The binder covers a largely helical face of a PIN domain-containing protein from Mesorhizobium. Two target helices and their adjoining loops present leucine, isoleucine and aromatic side chains, bordered by charged ones, and the minibinder lays two helices of its own across them. All structures and binding outcomes here are computed; none is measured.

Target sequence: MPNEKIESFLDSNVLLYAASERSRDPRRFDIAIELVLGSLFGISGQSLAEFTNVARRKKLLSDPEIDQWLAFLGTFPFVPVDQTYVMAGFDAARRYQLKYYDAALLAAAERLGAPVFYTEDLNHNQVYGSVRAVNPFLEP

Starting binder: MPSRSGMTREEREEEREYKLRKAREMIEIFAARIRRLAERGMSDEALRIQIEFVVVLLRKYLEDV

Folding the sequences together gives this model.
């Protein structure tokens, strides 16, 4: 039962840009690091699993660095991936006509009360129930 | 003057200044978040974890400054 007001929910790609070397994409790094260090955000077990898998597979972080990231991320509100999570994701996928994994993140964001879901994978500024999807990396 | 990346001496200095400014901004952003979380009752363990993480992150970011 979260009693915290959170500002957003972060997609794993945002975490990965912040975890990557800045030189790979300085603009996305700078945006992502501001969100990771400065906002009150939520995540889900899906977000953590995706982050861990990609960070290790692409050698963005060493195993000890992944440990440090997971410990840090564990201090934030999060939604575990259990039967309720899966059922809510499936309901959202049907309601919003989205792919399951996108819908599951969106449902987790809504469950945590996040007004904004930062992601590259949905239509920028589209509202899904109580959550607005925002692509923070769009250029003017 | 020669530079490692084909950048002039002036361009390298501008990059260092930019990175130091961004690091200062990251510290300010993090300090503000910690204050907000402390007001909401963040545990000492969670606070330690967040501070230790940011120290490691900033050291990595400033490696070549």

Each step is compared with the parent, the best design up to that point.

## Step 1: Ala46 to Gly

The Ala46 to Gly variant's predicted engagement with the target remains steady. Ala46, in the binder's second helix, rests against target Thr75. Glycine only grazes it, and binder Gln50 also loses its packing there, apparently at little cost. The parent stays.

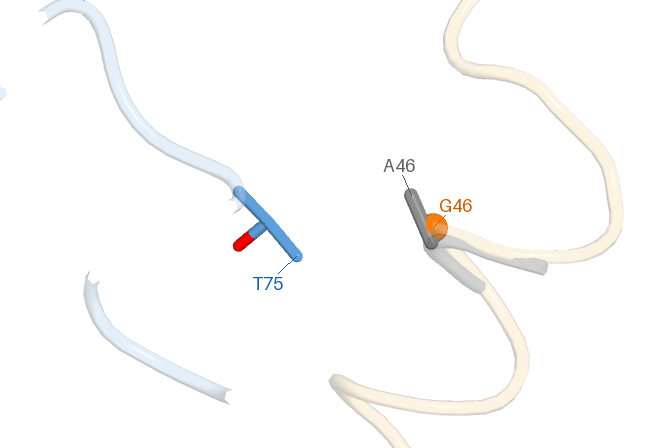
Ala46 to Gly beside target Thr75, with the old side chain gray, the new one orange and target residues blue. In every panel, a dashed line is a polar contact in that particular model; only those that persist from model to model count as bonds in the text.

## Step 2: Arg40 to Tyr

Consider Arg40 to Tyr, which is predicted to leave binding alone. Arg40, in the first helix, hydrogen-bonds to the backbone of target Lys5, whereas tyrosine merely brushes target Pro2 and Glu4. That bond seems dispensable, and the parent is unchanged.

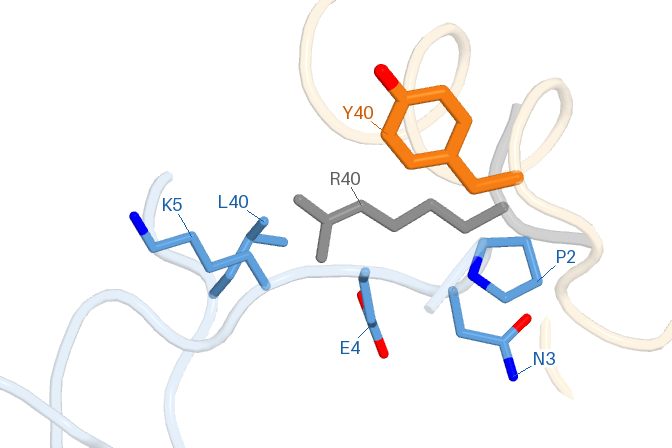
Arg40 to Tyr near target Pro2, Glu4 and Lys5.

## Step 3: Ile49 to Ser, Leu57 to Trp

Ile49 to Ser with Leu57 to Trp sends predicted binding down. In the second helix, the small, polar serine nearly loses isoleucine's hold on target Ala71 and Thr75. Tryptophan keeps target Ile33 but trades target Leu37 for Phe29. Either could disturb the nonpolar fit, and both are discarded.

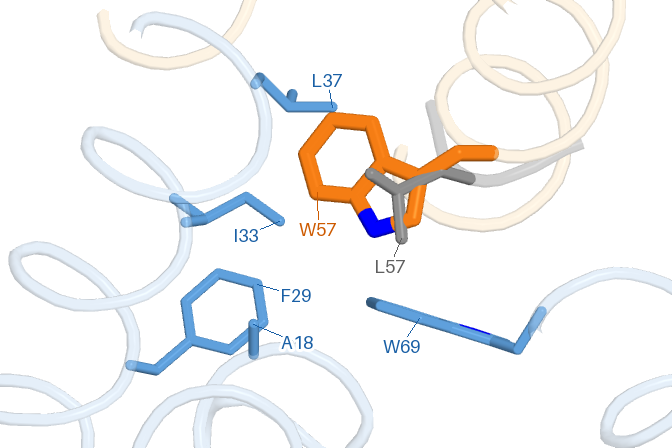
Leu57 to Trp among target Phe29, Ile33 and Leu37.

## Step 4: Arg36 to Lys

In this model, Arg36 to Lys leaves the binder no better or worse at binding. From the first helix, both side chains form a salt bridge with target Glu7 and lean on target Leu40, so either long, positive residue seems to serve. The parent keeps arginine.

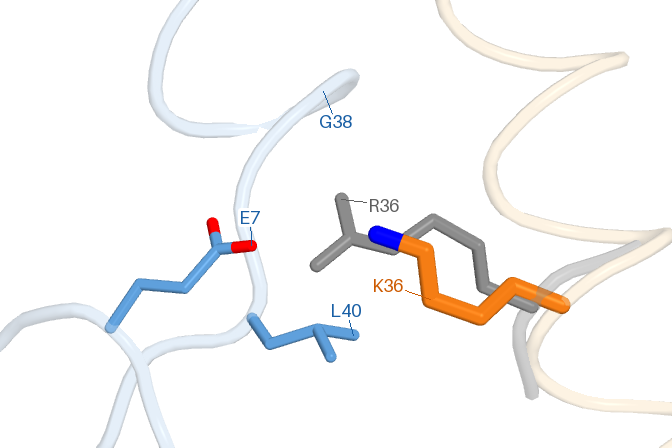
Arg36 to Lys beside target Glu7 and Leu40.

## Step 5: Arg33 to Asn

With Arg33 to Asn applied, predicted binding is enhanced. Arginine reaches from the first helix to target Leu37, Leu40, Phe72 and Phe76, and hydrogen-bonds to the backbone of target Val36 and Leu37. Asparagine instead bonds to the backbone of target Leu37 and Ser39, nestling against both and the intervening Gly38.

A short amide plausibly suits this spot, where a target helix ends and exposes its backbone, and avoids placing a charge among nonpolar groups. Although binder Arg36 loses contact with target Leu40, this variant becomes the parent.

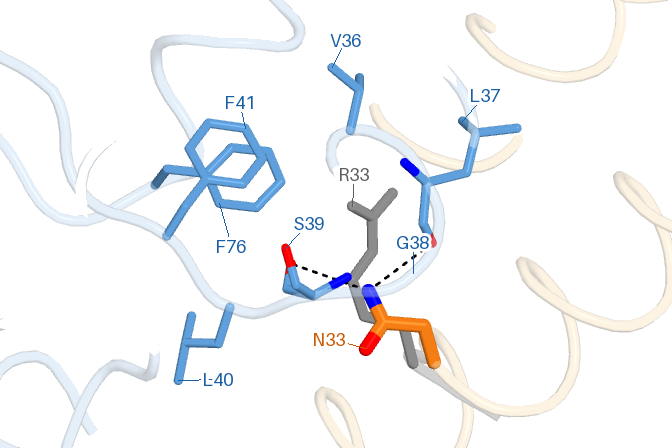
Arg33 to Asn beside target Leu37, Gly38 and Ser39.

## Step 6: Ala32 to Arg

The Ala32 to Arg variant's modelled engagement holds steady. Although this position neighbours binder Asn33, neither residue keeps any lasting contact with the target, so the added charge presumably has no partner. Alanine stays.

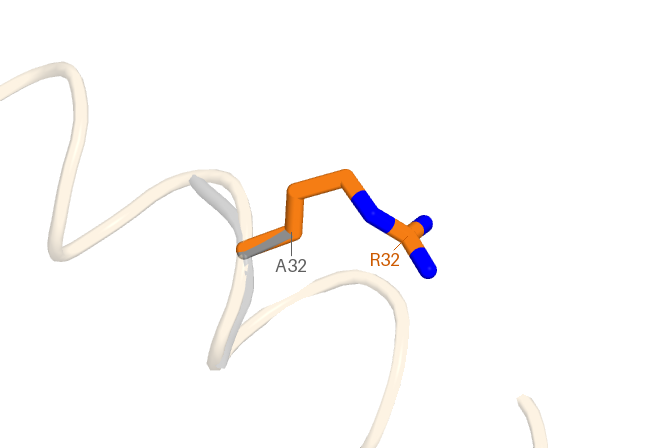
Ala32 to Arg, with no target residue close enough to draw.

## Step 7: Lys60 to Tyr

Consider Lys60 to Tyr, which is expected to worsen binding. Lysine, in the second helix, lies against target Glu65 and forms a salt bridge with it. Neutral tyrosine hardly reaches the glutamate, and the lost charge pair probably explains the drop. The parent keeps lysine.

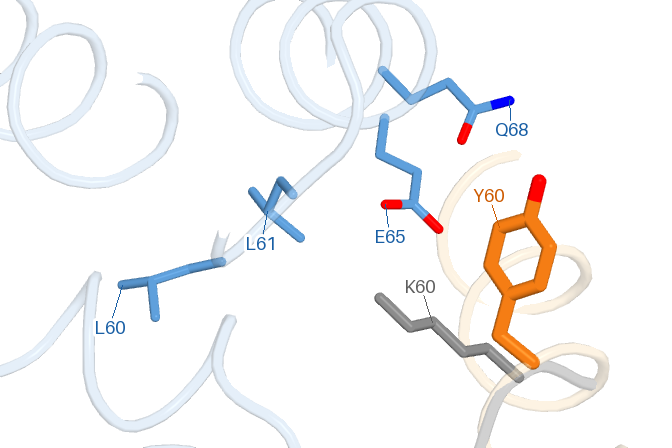
Lys60 to Tyr near target Glu65 and Gln68.

## Step 8: Arg36 to Tyr

Arg36 to Tyr lowers predicted binding relative to the parent. The salt bridge to target Glu7 disappears, leaving only a glancing contact with target Glu4. Since lysine is tolerated here in step 4, positive charge seems to be what matters. Arginine stays.

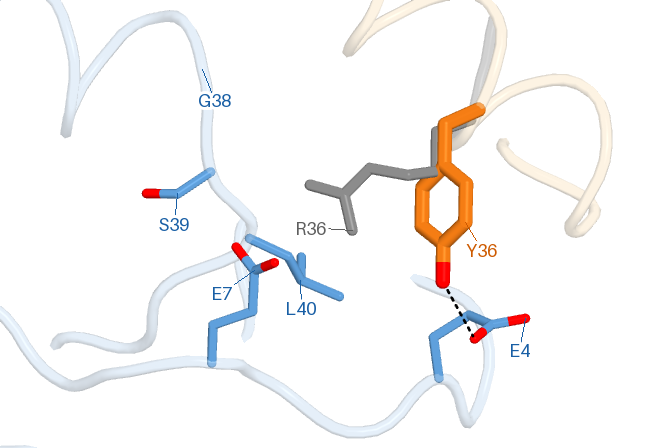
Arg36 to Tyr near target Glu4 and Glu7.

## Step 9: Gly41 to Leu, Met42 to Val

In this model, Gly41 to Leu with Met42 to Val leaves the binder far worse at binding. Both sit in the loop between its helices. Leucine gains target Leu40 and Pro77, where glycine only skims target Met1, while valine nearly loses methionine's contact with target Thr75.

Elsewhere, binder Asn33 loses its packing and hydrogen bond with target Ser39, and binder Arg40 leaves target Glu4. Glycine allows turns that other residues resist, so the loop may be strained, but neither mutation can be blamed alone. Both are dropped.

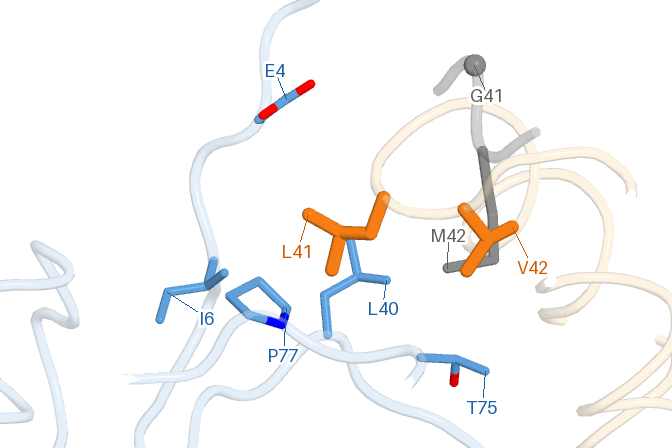
Gly41 to Leu and Met42 to Val near target Leu40, Thr75 and Pro77, with the old binder laid onto the new pose.

## Step 10: Arg40 to Phe

With Arg40 to Phe applied, binding is predicted to be maintained. In this parent, arginine lies against target Glu4 and Leu40. Phenylalanine keeps both and adds target Pro77, yet like tyrosine it brings no gain, so extra contact need not help. The parent stands.

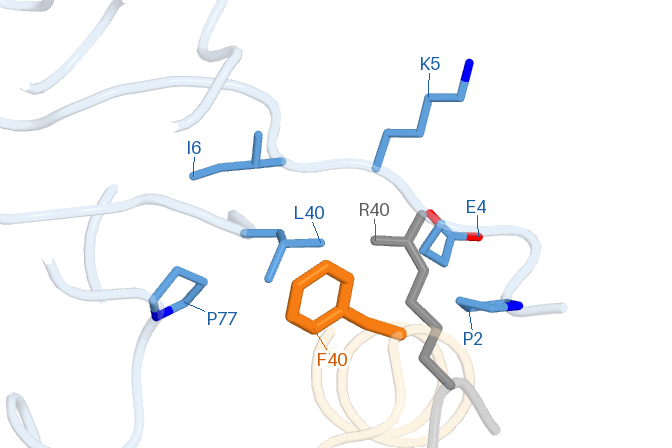
Arg40 to Phe among target Glu4, Leu40 and Pro77.

## Step 11: Glu15 to Gly

The Glu15 to Gly variant's computed engagement stays level. Neither residue at this first-helix position contacts the target consistently, and glycine's tendency to loosen helices has no evident effect. The mutation is not kept.

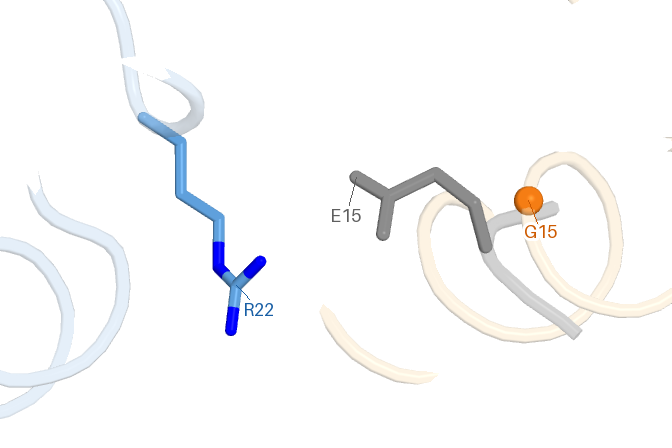
Glu15 to Gly near target Arg22.

## Step 12: Phe53 to Met

Consider Phe53 to Met, which is predicted to worsen binding sharply. From the second helix, both residues meet target Gln68, Trp69 and Phe72. Nearby contacts rearrange: binder Ile49 gains target Phe72 and binder Leu57 gains target Trp69, while binder Gln50 and Lys60 lose packing against target Thr75 and Glu65, respectively.

The unchanged partners of position 53 do not explain the loss. A flat, rigid ring may simply fit the target's aromatic surface better than a flexible chain does. Phenylalanine stays.

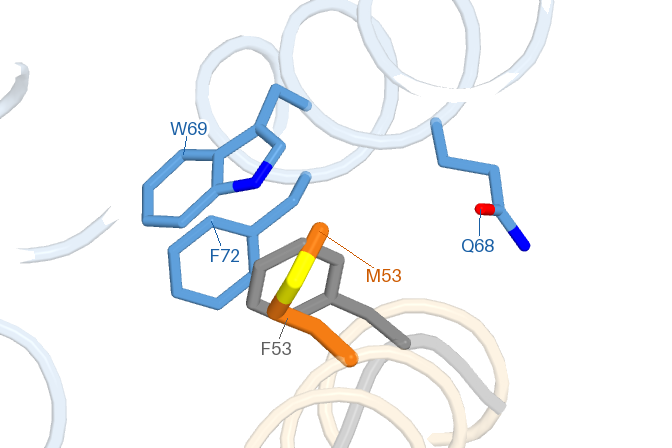
Phe53 to Met against target Gln68, Trp69 and Phe72.

## Step 13: Asn33 to Val, Arg40 to Gln

Asn33 to Val with Arg40 to Gln takes predicted binding far below the parent's. Valine's side chain cannot hydrogen-bond and touches only target Leu40, while glutamine makes no lasting contact.

The binder shifts. Its Met26 trades target Ile33 for Glu34, its Ile29 loses target Glu34 and Leu37, and its Lys19 pairs with target Asp30 but approaches the like-charged target Arg22. Given the tolerance at position 40, losing asparagine is the likelier cause, though it is not isolated. Neither mutation is kept.

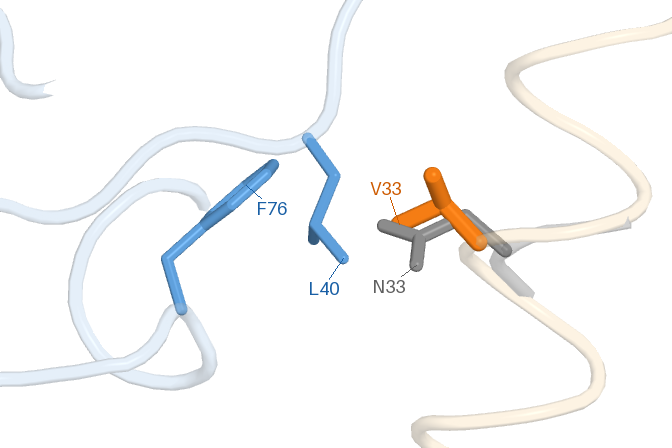
Asn33 to Val near target Leu40 and Phe76, with the old binder laid onto the new pose.

## Step 14: Glu15 to Tyr

In this model, Glu15 to Tyr makes the binder neither better nor worse at binding. Tyrosine, like glutamate and glycine, finds no stable partner on the target, suggesting that this position lies outside the interface. The parent is retained.

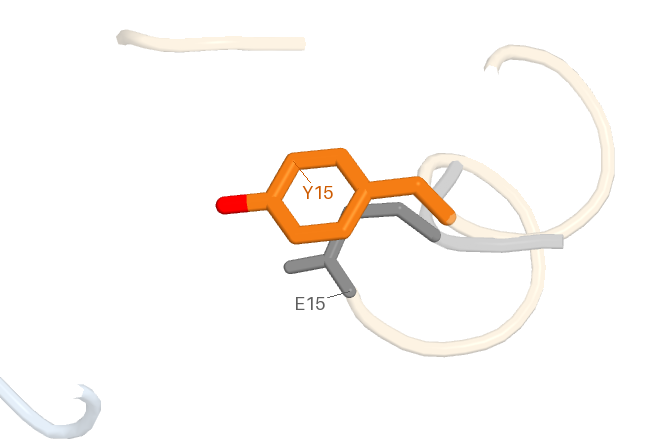
Glu15 to Tyr, with the old binder laid onto the new pose and no target residue close enough to draw.

## Step 15: Met42 to Trp, Gln50 to Ser

With Met42 to Trp and Gln50 to Ser applied, predicted binding is unchanged. Methionine touches only target Thr75; tryptophan hydrogen-bonds to its side chain and backbone and spreads over target Phe76 and Pro77. Serine, in the second helix, keeps target Phe72 but gives up glutamine's contacts with target Phe76 and Thr75, hydrogen bond included. Binder Leu37 also gains target Phe76. Gains and losses may cancel, and the parent stays.

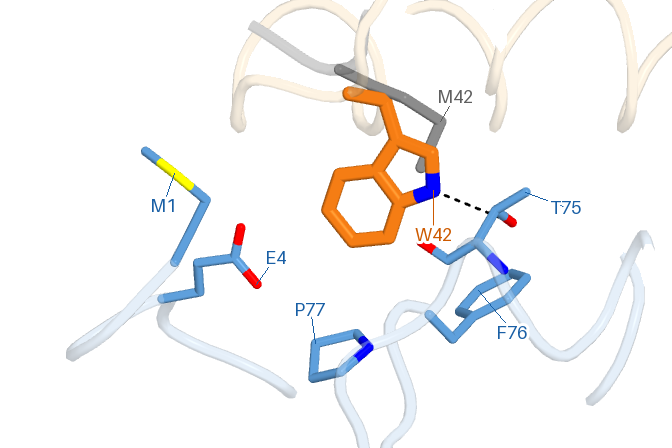
Met42 to Trp against target Thr75, Phe76 and Pro77.

## Step 16: Met26 to Ile, Met42 to Val

With Met26 to Ile and Met42 to Val, the variant's predicted engagement fades steeply. Met26, in the first helix, spans target Ile33 and Leu37, but isoleucine reaches only Ile33. Valine loses target Thr75. Binder Ile29 also slips from target Leu37 to Gly38, and binder Lys60 loses packing against target Glu65.

Shorter, branched side chains may lack the necessary reach. Val42 also features in step 9's large loss, making it suspect, but it is never tried alone. Both methionines stay.

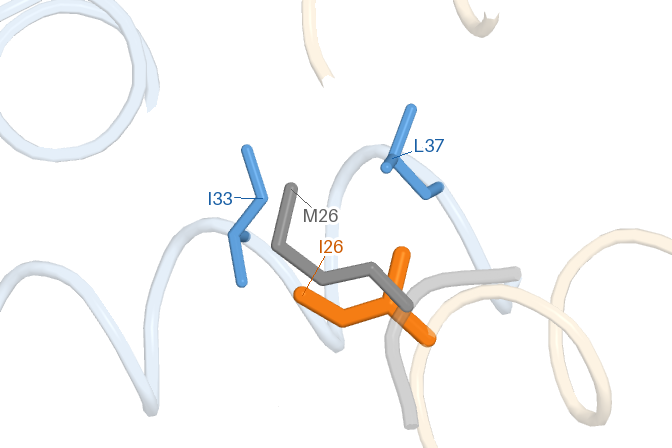
Met26 to Ile beside target Ile33 and Leu37.

## Step 17: Leu37 to His

Consider binder Leu37 to His, which is expected to leave binding much as it is. This first-helix position keeps target Leu40 and adds target Phe76, while binder Arg36 regains target Leu40. The site seems to accept a more polar ring without rewarding it, so leucine stays.

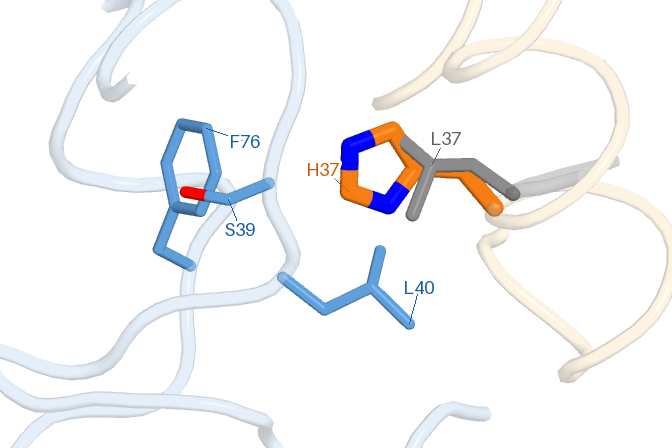
Binder Leu37 to His beside target Leu40 and Phe76.

## Step 18: Glu14 to Arg, Asn33 to Arg

Glu14 to Arg with Asn33 to Arg brings predicted binding down. Position 14 has no persistent target contact either way. Arg33 hydrogen-bonds to the backbone of target Val36, Leu37 and Ser39, but trades asparagine's snug contact with target Gly38 and Ser39 for Leu40 and Phe76. Read alongside step 5, this suggests that compact fit matters as well as hydrogen bonding. The parent is kept.

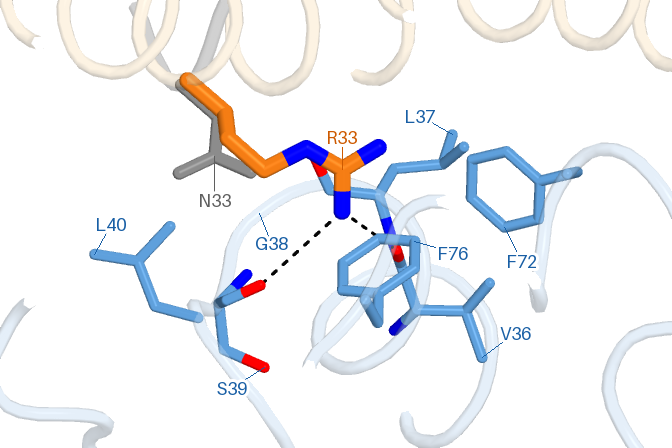
Asn33 to Arg near target Leu37, Ser39, Leu40 and Phe76.

## Step 19: Arg40 to Met, Val56 to Leu

In this model, Arg40 to Met with Val56 to Leu leaves the binder better at binding. Methionine only brushes target Lys5 and Leu40, giving up arginine's firmer contact with target Glu4 and Leu40. In the second helix, leucine settles against target Gln68, which valine scarcely reaches in the parent. That longer reach is a plausible explanation, though the mutations are not separated. Both are carried forward.

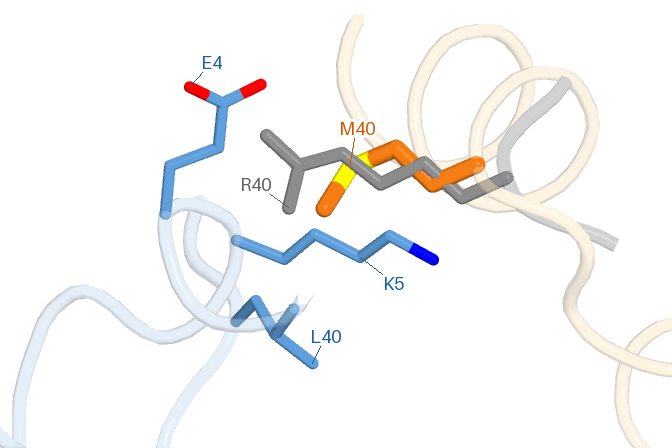
Arg40 to Met near target Glu4, Lys5 and Leu40.

## What this target wants

The best design carries Arg33 to Asn, Arg40 to Met and Val56 to Leu, and is predicted to bind far better than the start, with a confidently modelled interface.

Final binder: MPSRSGMTREEREEEREYKLRKAREMIEIFAANIRRLAEMGMSDEALRIQIEFVVLLLRKYLEDV

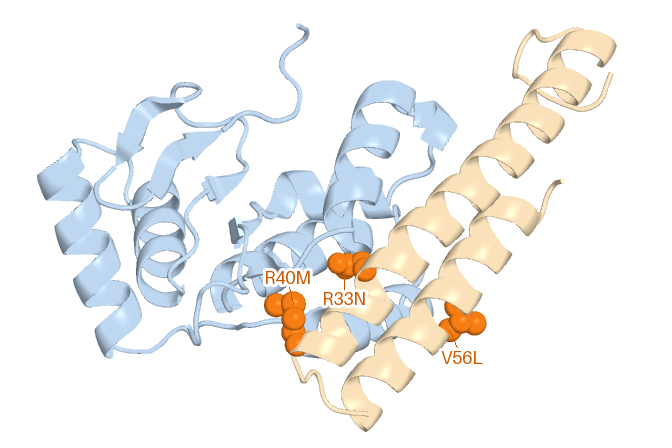
The final complex, with the target pale blue, the binder pale orange and side chains that differ from the start as orange spheres.

The predictions favor an aromatic ring at binder position 53, against target Trp69 and Phe72, and a short amide at 33, bonded to the backbone of target Leu37 and Ser39. They also favor positive charges at binder positions 36 and 60, opposite target Glu7 and Glu65.

Nonpolar binder residues fill out the interface: Met26, Ile29 and Leu57 around target Leu37, Ile49 at target Ala71 and Thr75, and Leu56 at target Gln68. Their individual contributions are not isolated. Binder Tyr18, Lys22 and Tyr61 cover target Arg22, Asp30 and Phe29 but are never varied. Binder positions 15, 32, 37, 40 and 46 tolerate the substitutions tried singly.

The predictions argue against methionine at binder position 53, arginine at 33, and tyrosine in place of either charge at 36 or 60. On weaker evidence from paired mutations, they also discourage valine at 33 or 42, leucine at 41, isoleucine at 26, and serine at 49 with tryptophan at 57.